The target is FeoA from Candidatus Koribacter versatilis, a small protein of a family involved in bacterial ferrous iron uptake. Its binding site combines an exposed strand edge with neighbouring helices, and the binder is an 81-residue miniprotein. All structures here are computed, and every stated effect on binding comes from calculation rather than experiment.

Target sequence: MAAKAAARKPGVSLDRVPNHTEIEIVALPNDVEHVKMLGQLGIREEERAHVRAIAPMGGPILLEIGGSAVAIARGVAKRIRVRVV

Starting binder: PSLREYEVEFASPSPRRGKGWTGILVFVIEENPTAEELAELAGRAFELFRKLPGEDAPPPPPPGFEDDDDYVIALRPIPPQ

The predicted pose of the binder on its target:
């Protein structure tokens, strides 16, 4: 039924989020090893994070999660869905 | 200005051999780096990993992910002793 699809929070891709923005992670790449790798670094669904820096010229996006800094390449960031909070 | 050790943990996507981690480097930088300085450090650490010889190089990307931007880097300050 269409109601189940309407209940989803679509989010935006992480690479579109402006600097200095607080986010909540909504979805990770649909790949078991990416989910495992990101989770080991603190990047999990429903986790809060803060975009601290966006490096120029296609460089990585720096997130602060749980007091740690994690730099995420743009290819990975395009596949992470977040909600601005 | 004080100096502090930062552990820079490089992780790559694992489908290409089941490996989620490729290496750890320790950098000594000024304490309280800006977010922009940390982002630049991450980029430099990635470039160093790309240039490691032979067996120390990061594993190749999986098929369909042949670009170099499929990595994540954690930067953690090492507690002072």
């Amino acid at each position: 039924m269409a109601a189940k699809a309407a209940a989803r929070k679509p989010g935006v891709s992480l690479d579109r989020v402006p600097n200095h923005t607080e986010i909540e992670i909504v979805a990770l790449p649909n790949d078991v090893e990416h989910v495992k790798m990101l989770g080991q670094l603190g990047i999990r669904e429903e986790e809060r994070a803060h975009v601290r820096a966006i490096a120029p010229m296609g460089g990585p996006i720096l997130l602060e999660i749980g007091g740690s800094a994690v730099a995420i390449a743009r290819g990975v960031a395009k596949r992470i869905r977040v909600r601005v909070v | 200005p004080s100096l502090r050790e930062y552990e820079v943990e490089f992780a790559s996507p694992s489908p290409r051999r089941g490996k989620g981690w490729t290496g750890i480097l320790v950098f000594v930088i000024e304490e309280n780096p800006t977010a922009e300085e940390l982002a630049e450090l991450a980029g430099r650490a990635f470039e160093l990993f790309r240039k490691l010889p032979g067996e120390d190089a990061p594993p190749p990307p999986p098929p369909g992910f042949e670009d170099d931007d499929d990595y994540v880097i954690a930067l953690r300050p090492i507690p002072p002793q």

At the outset, the binder's third strand pairs with the target's backbone at Ala69, Ala71 and Ala73, while its first helix lies against target Arg52 and Leu62. Each step mutates the parent, meaning the best binder so far.

What happens when S12V in the binder's first strand is combined with A39I in its first helix?

Result: Predicted affinity increases greatly, and this becomes the parent. Binder Ala39 only grazed the target, whereas isoleucine settles against target Ala53, Ala55 and Leu62. Binder Val12, like the serine, just brushes target Met37. Better filling of a hydrophobic patch by Ile39 is the likely explanation, though neither mutation is tested alone.

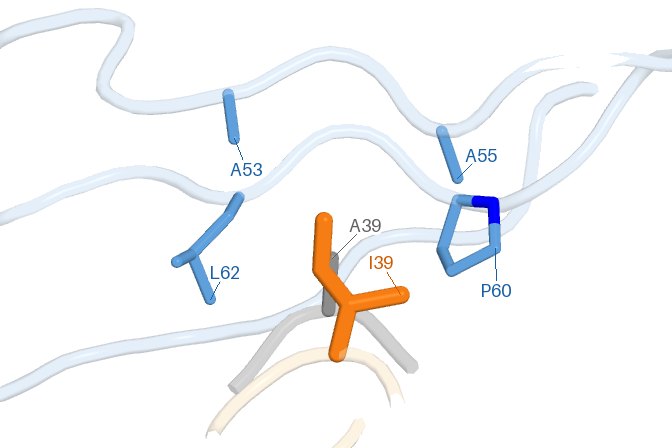
A39I beside target Ala53, Ala55, Pro60 and Leu62, with the old side chain gray, the new one orange and target residues blue. Here and below, any dashes link polar atoms that lie close in one sampled model; only those that persist from model to model count as bonds in the text.

How does the binder respond to P33N in a loop, with L75F and R76M in the third strand?

Result: Binding is predicted to weaken sharply, so the parent stays. No reliable complex emerges. In the parent, binder Pro33 makes a backbone hydrogen bond to target Arg52, Leu75 pairs with target Ala69, and Arg76 has only faint contacts. Phenylalanine might crowd the strand pairing, but the cause cannot be isolated.

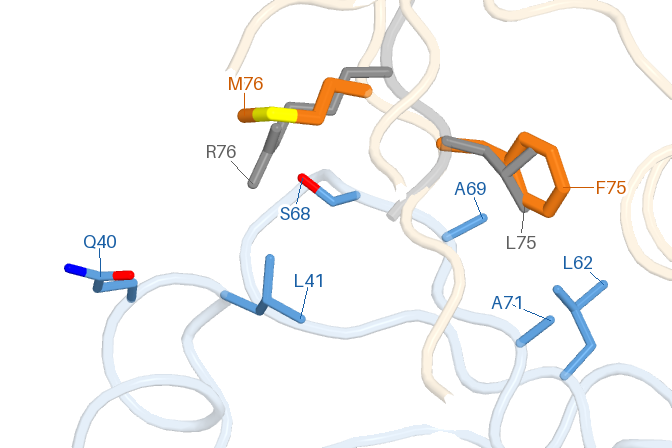
L75F and R76M with target Gln40, Leu41, Leu62, Ser68, Ala69 and Ala71.

What about G43L in the first helix together with V72A in the third strand?

Result: The pair is expected to help and is carried forward. Binder Leu43 reaches target Pro60, where glycine had no lasting contact. Binder Ala72 loosens valine's contacts with target Leu38, Leu41, Ile72 and Val76, while binder Ala11 gains contact with target Leu41. The new hydrophobic contact may outweigh the loss, or the smaller residue may let the strand settle.

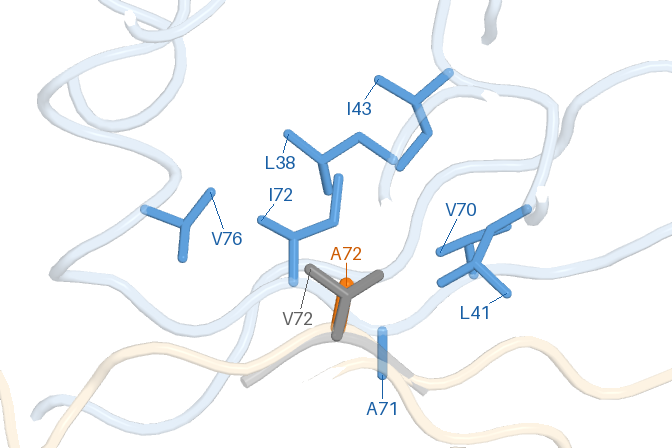
V72A among target Leu38, Leu41, Val70, Ala71, Ile72 and Val76.

Now take A11K in the first strand and D70S in the loop before the third. What follows?

Result: Predicted affinity is essentially unchanged, and the parent is kept. Binder Lys11 retains alanine's contact with target Leu41, adds Met37 and hydrogen-bonds to Gln40. Binder Ser70 bonds to target His34 through the backbone but drops aspartate's contact with target Val76. Binder Glu9 and Ala74 lose target Leu41, so gains and losses may cancel.

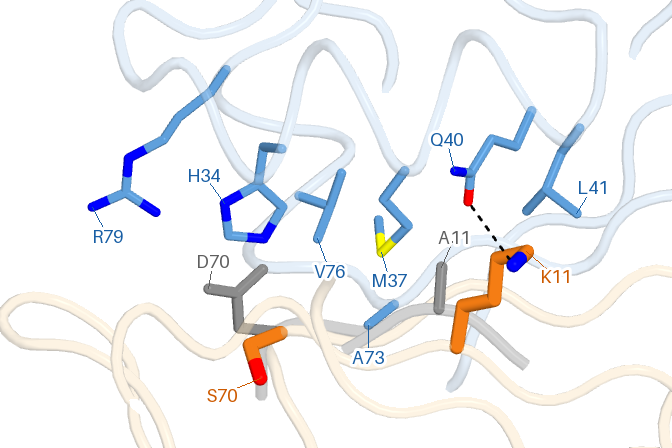
D70S and A11K with target His34, Met37, Gln40, Leu41 and Val76.

Where do the loop mutations P15T and D69Q, plus I73V in the third strand, leave us?

Result: Binding is predicted to stay about level, and none is adopted. Binder Thr15 skims target His34. Binder Gln69 keeps the hydrogen bonds to target Gly75 and adds a backbone bond to Val76, while binder Val73 preserves the pairing with target Ala71. Losses elsewhere, at target Met37, Leu41 and Val76, may offset the additions.

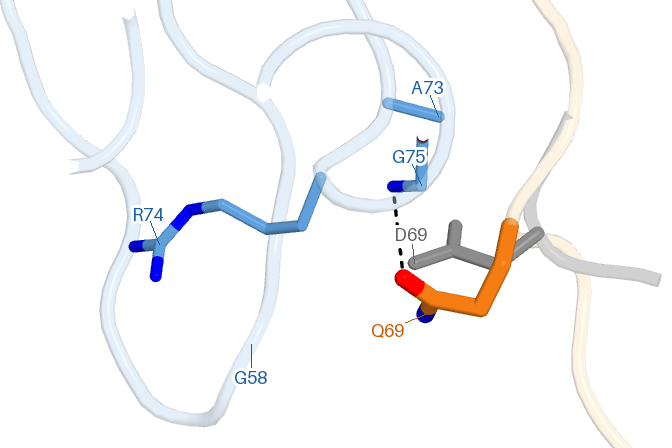
D69Q near target Gly58, Ala73, Arg74 and Gly75.

Suppose we make D70N, along with P77F at the end of the third strand?

Result: This is expected to hurt badly and is discarded. Binder Asn70 keeps the hydrogen bond to target His34 but loses Val76. Binder Pro77 lightly touched target Gly67, and phenylalanine finds no stable partner. These modest changes do not explain so large a drop.

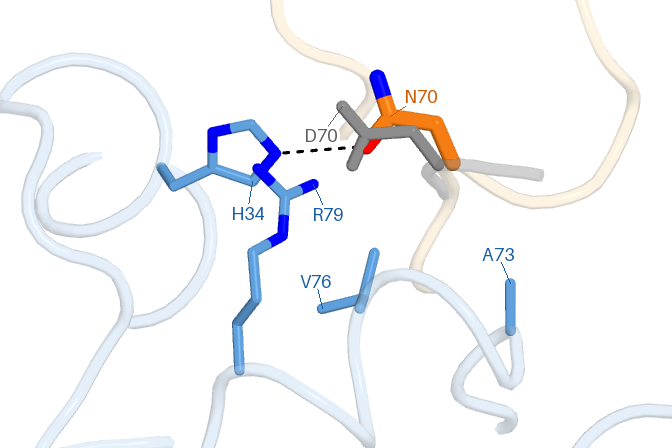
D70N with target His34, Ala73, Val76 and Arg79.

And G20K in the second strand, combined with D70Y and P77Y?

Result: Predicted affinity falls steeply, leaving the parent in place. Binder Lys20 trades glycine's backbone bond to target Glu33 for contact with Gln40. Binder Tyr70 loses the hydrogen bond to target His34, and Tyr77 makes no lasting contact. This step and the previous one both replace binder Pro77 with an aromatic residue, suggesting that proline may help shape the strand's end.

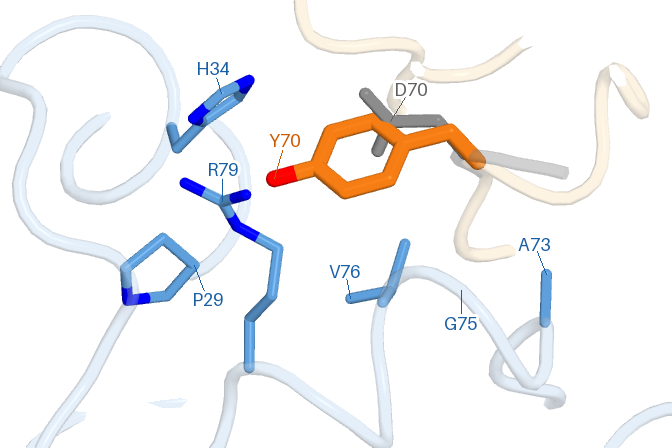
D70Y with target Pro29, His34, Ala73, Gly75, Val76 and Arg79.

What do A11F and A72K do, in the first and third strands?

Result: They are predicted to weaken binding severely and are dropped. The binder no longer has a dependable placement. Both its alanines lay near target Leu41, with Ala72 also facing target Leu38 and Ile72. Burying a charged lysine there is plausibly costly, although the bulky phenylalanine could contribute.

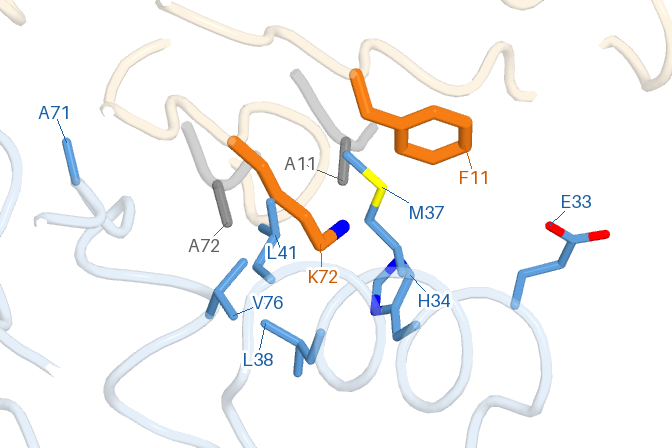
A72K and A11F with target His34, Met37, Leu38, Leu41, Ala71 and Val76.

How do T34Q, just before the first helix, and I73H fare?

Result: A large decrease in affinity is predicted, so the parent stands. The bound arrangement is too uncertain to read. Binder Thr34 had only skirted target Arg52, whereas Ile73 paired with target Ala71. Isoleucine and valine both favor strands, and histidine may support this pairing less well.

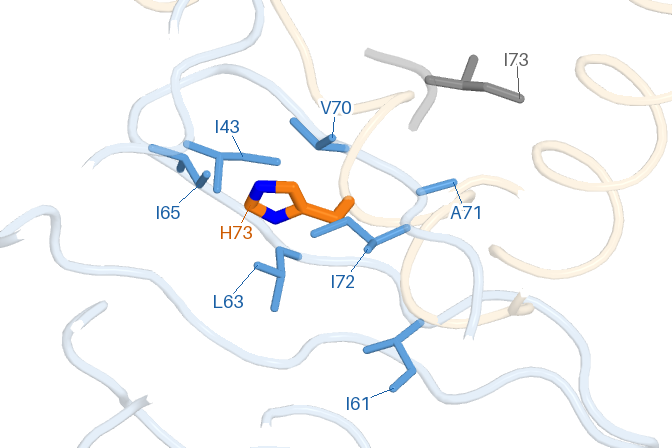
I73H, laid onto the parent's pose, near target Ile61, Leu63, Val70, Ala71 and Ile72.

What is the effect of G20V with A74R in the third strand?

Result: Predicted affinity increases, giving a new parent. Binder Val20 replaces glycine's backbone bond to target Glu33 with contacts across Glu33, Lys36 and Met37. Binder Arg74 keeps alanine's contact with target Leu41 and extends to Ser68 and Val70, probably using its long hydrocarbon stem. Hydrogen bonds also appear from binder Glu9 to target Gln40, and from binder Gly18 to target Glu33 and Lys36. Either mutation could drive the gain.

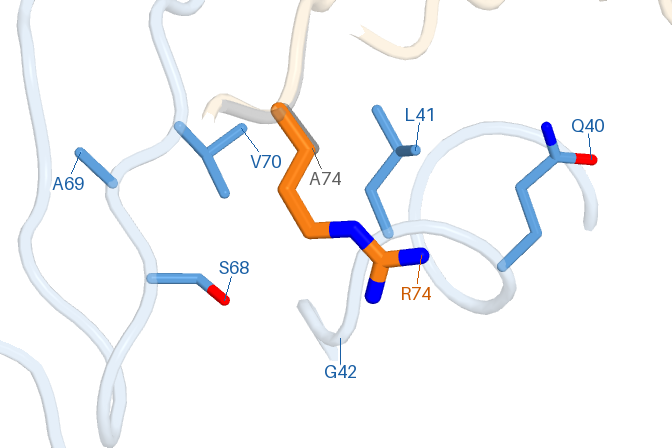
A74R with target Gln40, Leu41, Gly42, Ser68, Ala69 and Val70.

Consider E9V in the first strand and L38F in the first helix. Which way does binding move?

Result: It is predicted to weaken greatly, and both are rejected. Binder Val9 still meets target Leu41 but cannot make glutamate's hydrogen bond to Gln40. Binder Phe38 spreads from target Leu62 onto Ala69, Val70 and Ala71, while binder Leu75 loses its side-chain contact with target Ala69. The ring may intrude on the paired strands despite touching more of the target.

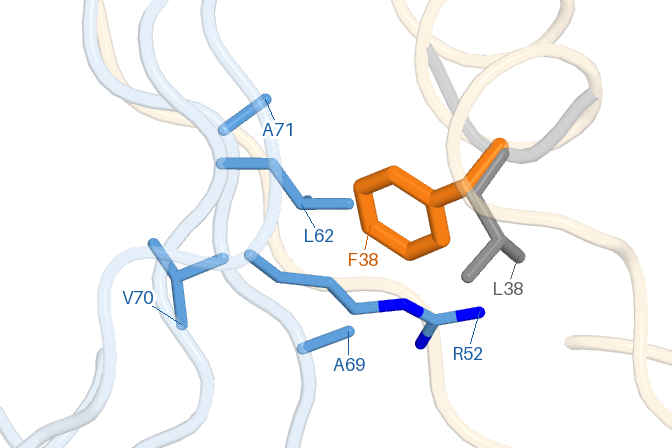
L38F with target Arg52, Leu62, Ala69, Val70 and Ala71.

What if A35G in the first helix accompanies I73V?

Result: No appreciable change in affinity is predicted, and the parent remains. Binder Gly35 loosens alanine's contact with target Arg52, while Val73 maintains the backbone pairing with target Ala71. Neither removed methyl group appears essential.

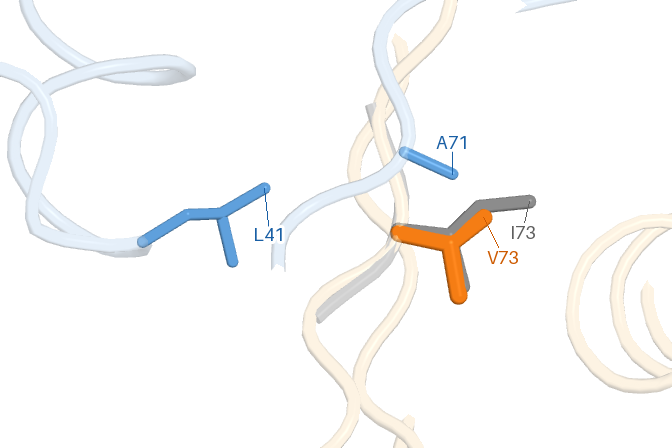
I73V near target Leu41 and Ala71.

What comes of combining D70S and I73V with Y71F, just before the third strand?

Result: The trio is predicted to strengthen binding and becomes the parent. Binder Phe71 keeps tyrosine's backbone bond and contact with target Ala73 but lets go of Pro60. Binder Ser70 bonds to target His34 through the backbone instead, and Val73 keeps its pairing. Binder Phe65 gains contacts with target His34 and Arg79. D70S and I73V previously appeared in neutral steps, which points tentatively to Y71F or the combination.

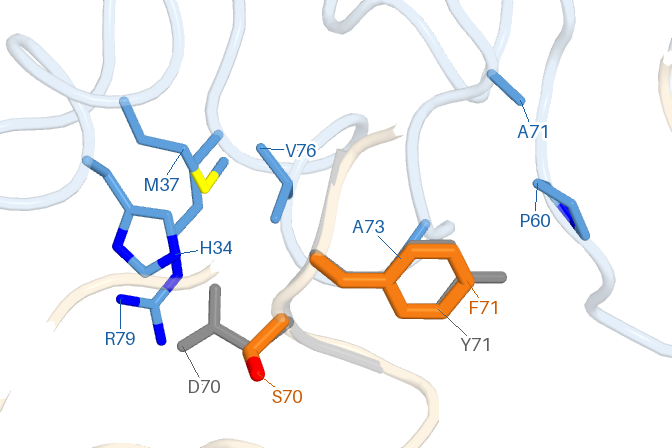
Y71F and D70S with target His34, Met37, Pro60, Ala73, Val76 and Arg79.

How about D69Q and S70Y in that loop, with L75I in the third strand?

Result: These are expected to help, and all are carried forward. Binder Gln69 retains hydrogen bonds to target Gly75 and Val76 and adds one to the backbone of Gly58, plausibly through its longer reach. Binder Tyr70 gives up the bond to target His34 for light contacts. Binder Ile75 stays paired with target Ala69, though less closely packed. Gln69 appeared earlier in a neutral step and Tyr70 in a losing one, so their value may depend on the accompanying residues.

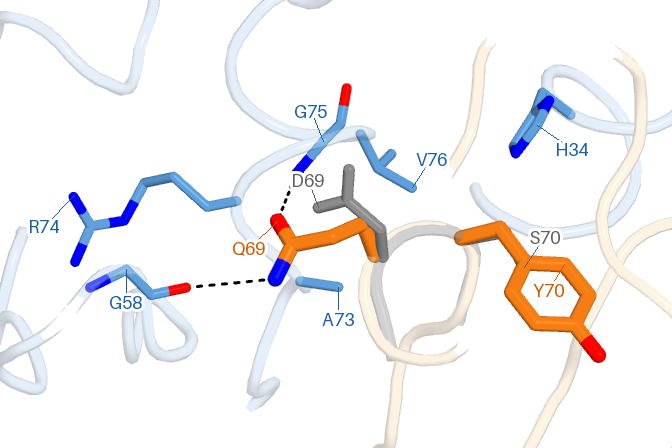
D69Q and S70Y with target His34, Gly58, Ala73, Arg74, Gly75 and Val76.

What do the loop mutations P33H and F65Y bring?

Result: Predicted affinity holds roughly steady, so the parent is retained. Binder Tyr65 keeps phenylalanine's contacts with target His34, Gly75, Val76 and Arg79 and adds a hydrogen bond to Arg79. Binder His33 loses proline's backbone bond to target Arg52. The effects may balance, or both may be small.

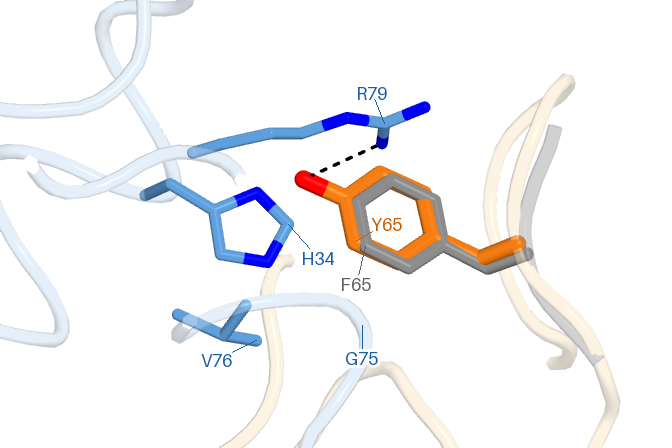
F65Y with target His34, Gly75, Val76 and Arg79.

And if A42V in the first helix is paired with P62T in a loop?

Result: The pair is expected to hurt considerably and is set aside. Binder Val42 grazes target Ala71 as alanine did, and Thr62 loses proline's faint contact with target His34. Farther away, hydrogen bonds from binder Gly18 to target Lys36 and binder Thr22 to target Gln40 vanish. The local contacts explain little, so the binder may have shifted.

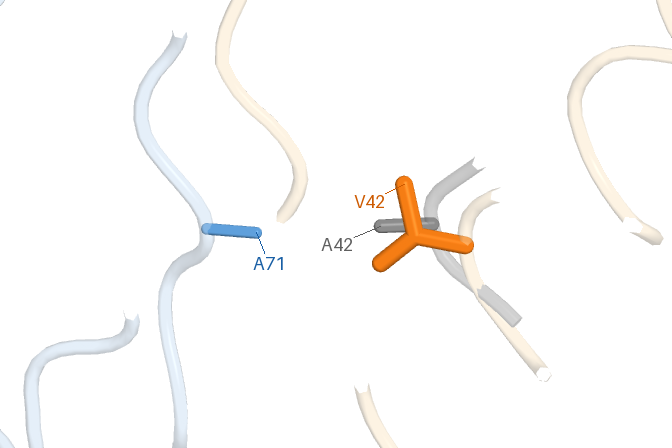
A42V beside target Ala71.

What happens with Q69Y and R76H?

Result: Predicted affinity decreases sharply, and neither is kept. Binder Tyr69 loses glutamine's hydrogen bonds to target Gly58, Gly75 and Val76, and binder Phe65 loses target His34. Binder His76, like arginine, only brushes target Ser68. Disruption of the loop's hydrogen bonding is the likelier cause.

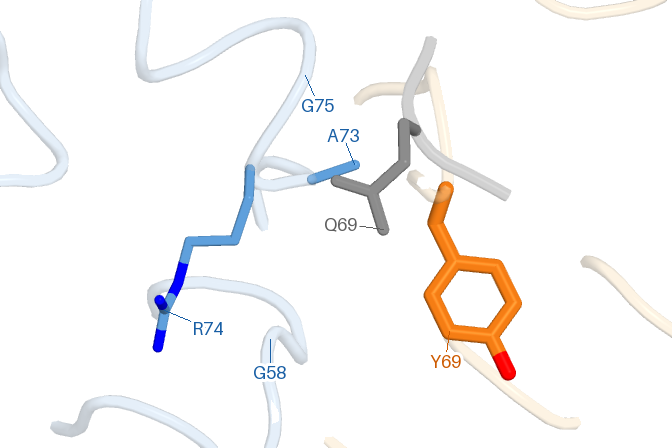
Q69Y with target Gly58, Ala73, Arg74 and Gly75.

How does the binder take L43A together with F65M?

Result: Binding is predicted to weaken, so the parent stays. Binder Ala43 no longer reaches target Pro60. Binder Met65 keeps just a trace of contact with target Gly75, abandoning His34, Val76 and Arg79. Both mutations remove packing, and either could account for the decline.

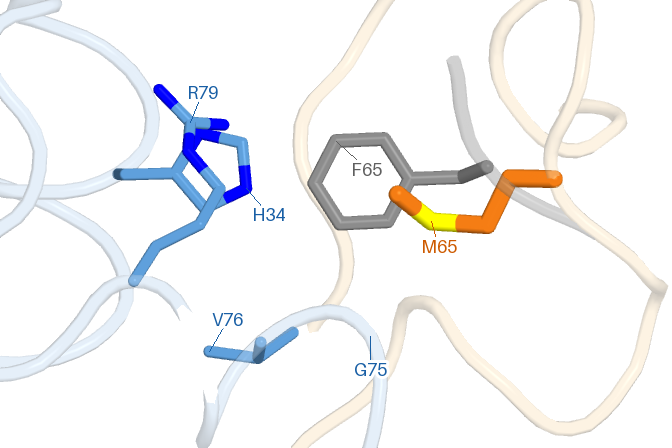
F65M with target His34, Gly75, Val76 and Arg79.

The best design overall comes from the step combining D69Q, S70Y and L75I. It has a confidently modelled interface and is predicted to bind far more strongly than the start.

Final binder: PSLREYEVEFAVPSPRRGKVWTGILVFVIEENPTAEELIELALRAFELFRKLPGEDAPPPPPPGFEDDQYFAVRIRPIPPQ

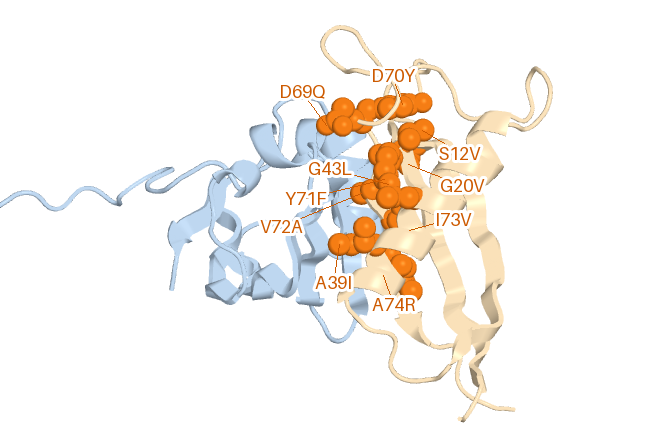
The final complex, with the target pale blue, the binder pale orange and side chains that differ from the start as orange spheres.

What, then, does this target want? The predictions favor a binder whose residues 71, 73 and 75 pair with target Ala73, Ala71 and Ala69, using phenylalanine at binder position 71 and aliphatic side chains at 73 and 75. Between them, they favor a small nonpolar residue at 72 and a long arginine at 74, across target Leu41. On the binder's helix, Leu38 and Ile39 cover target Leu62, and Leu43 reaches target Pro60.

Against the target's helices, the predictions favor valine at binder position 20, Glu9 to bond with target Gln40, and an aromatic ring at binder position 65 beside target His34 and Arg79. Binder position 69 suits glutamine or aspartate, bonding to the backbone around target Gly75, while position 70 accepts varied residues.

They argue against lysine at binder position 72, rings at 38, 69, 73 or 75, and replacing binder Pro62 or Pro77. Each of those changes came with other mutations, so these cautions remain inferences.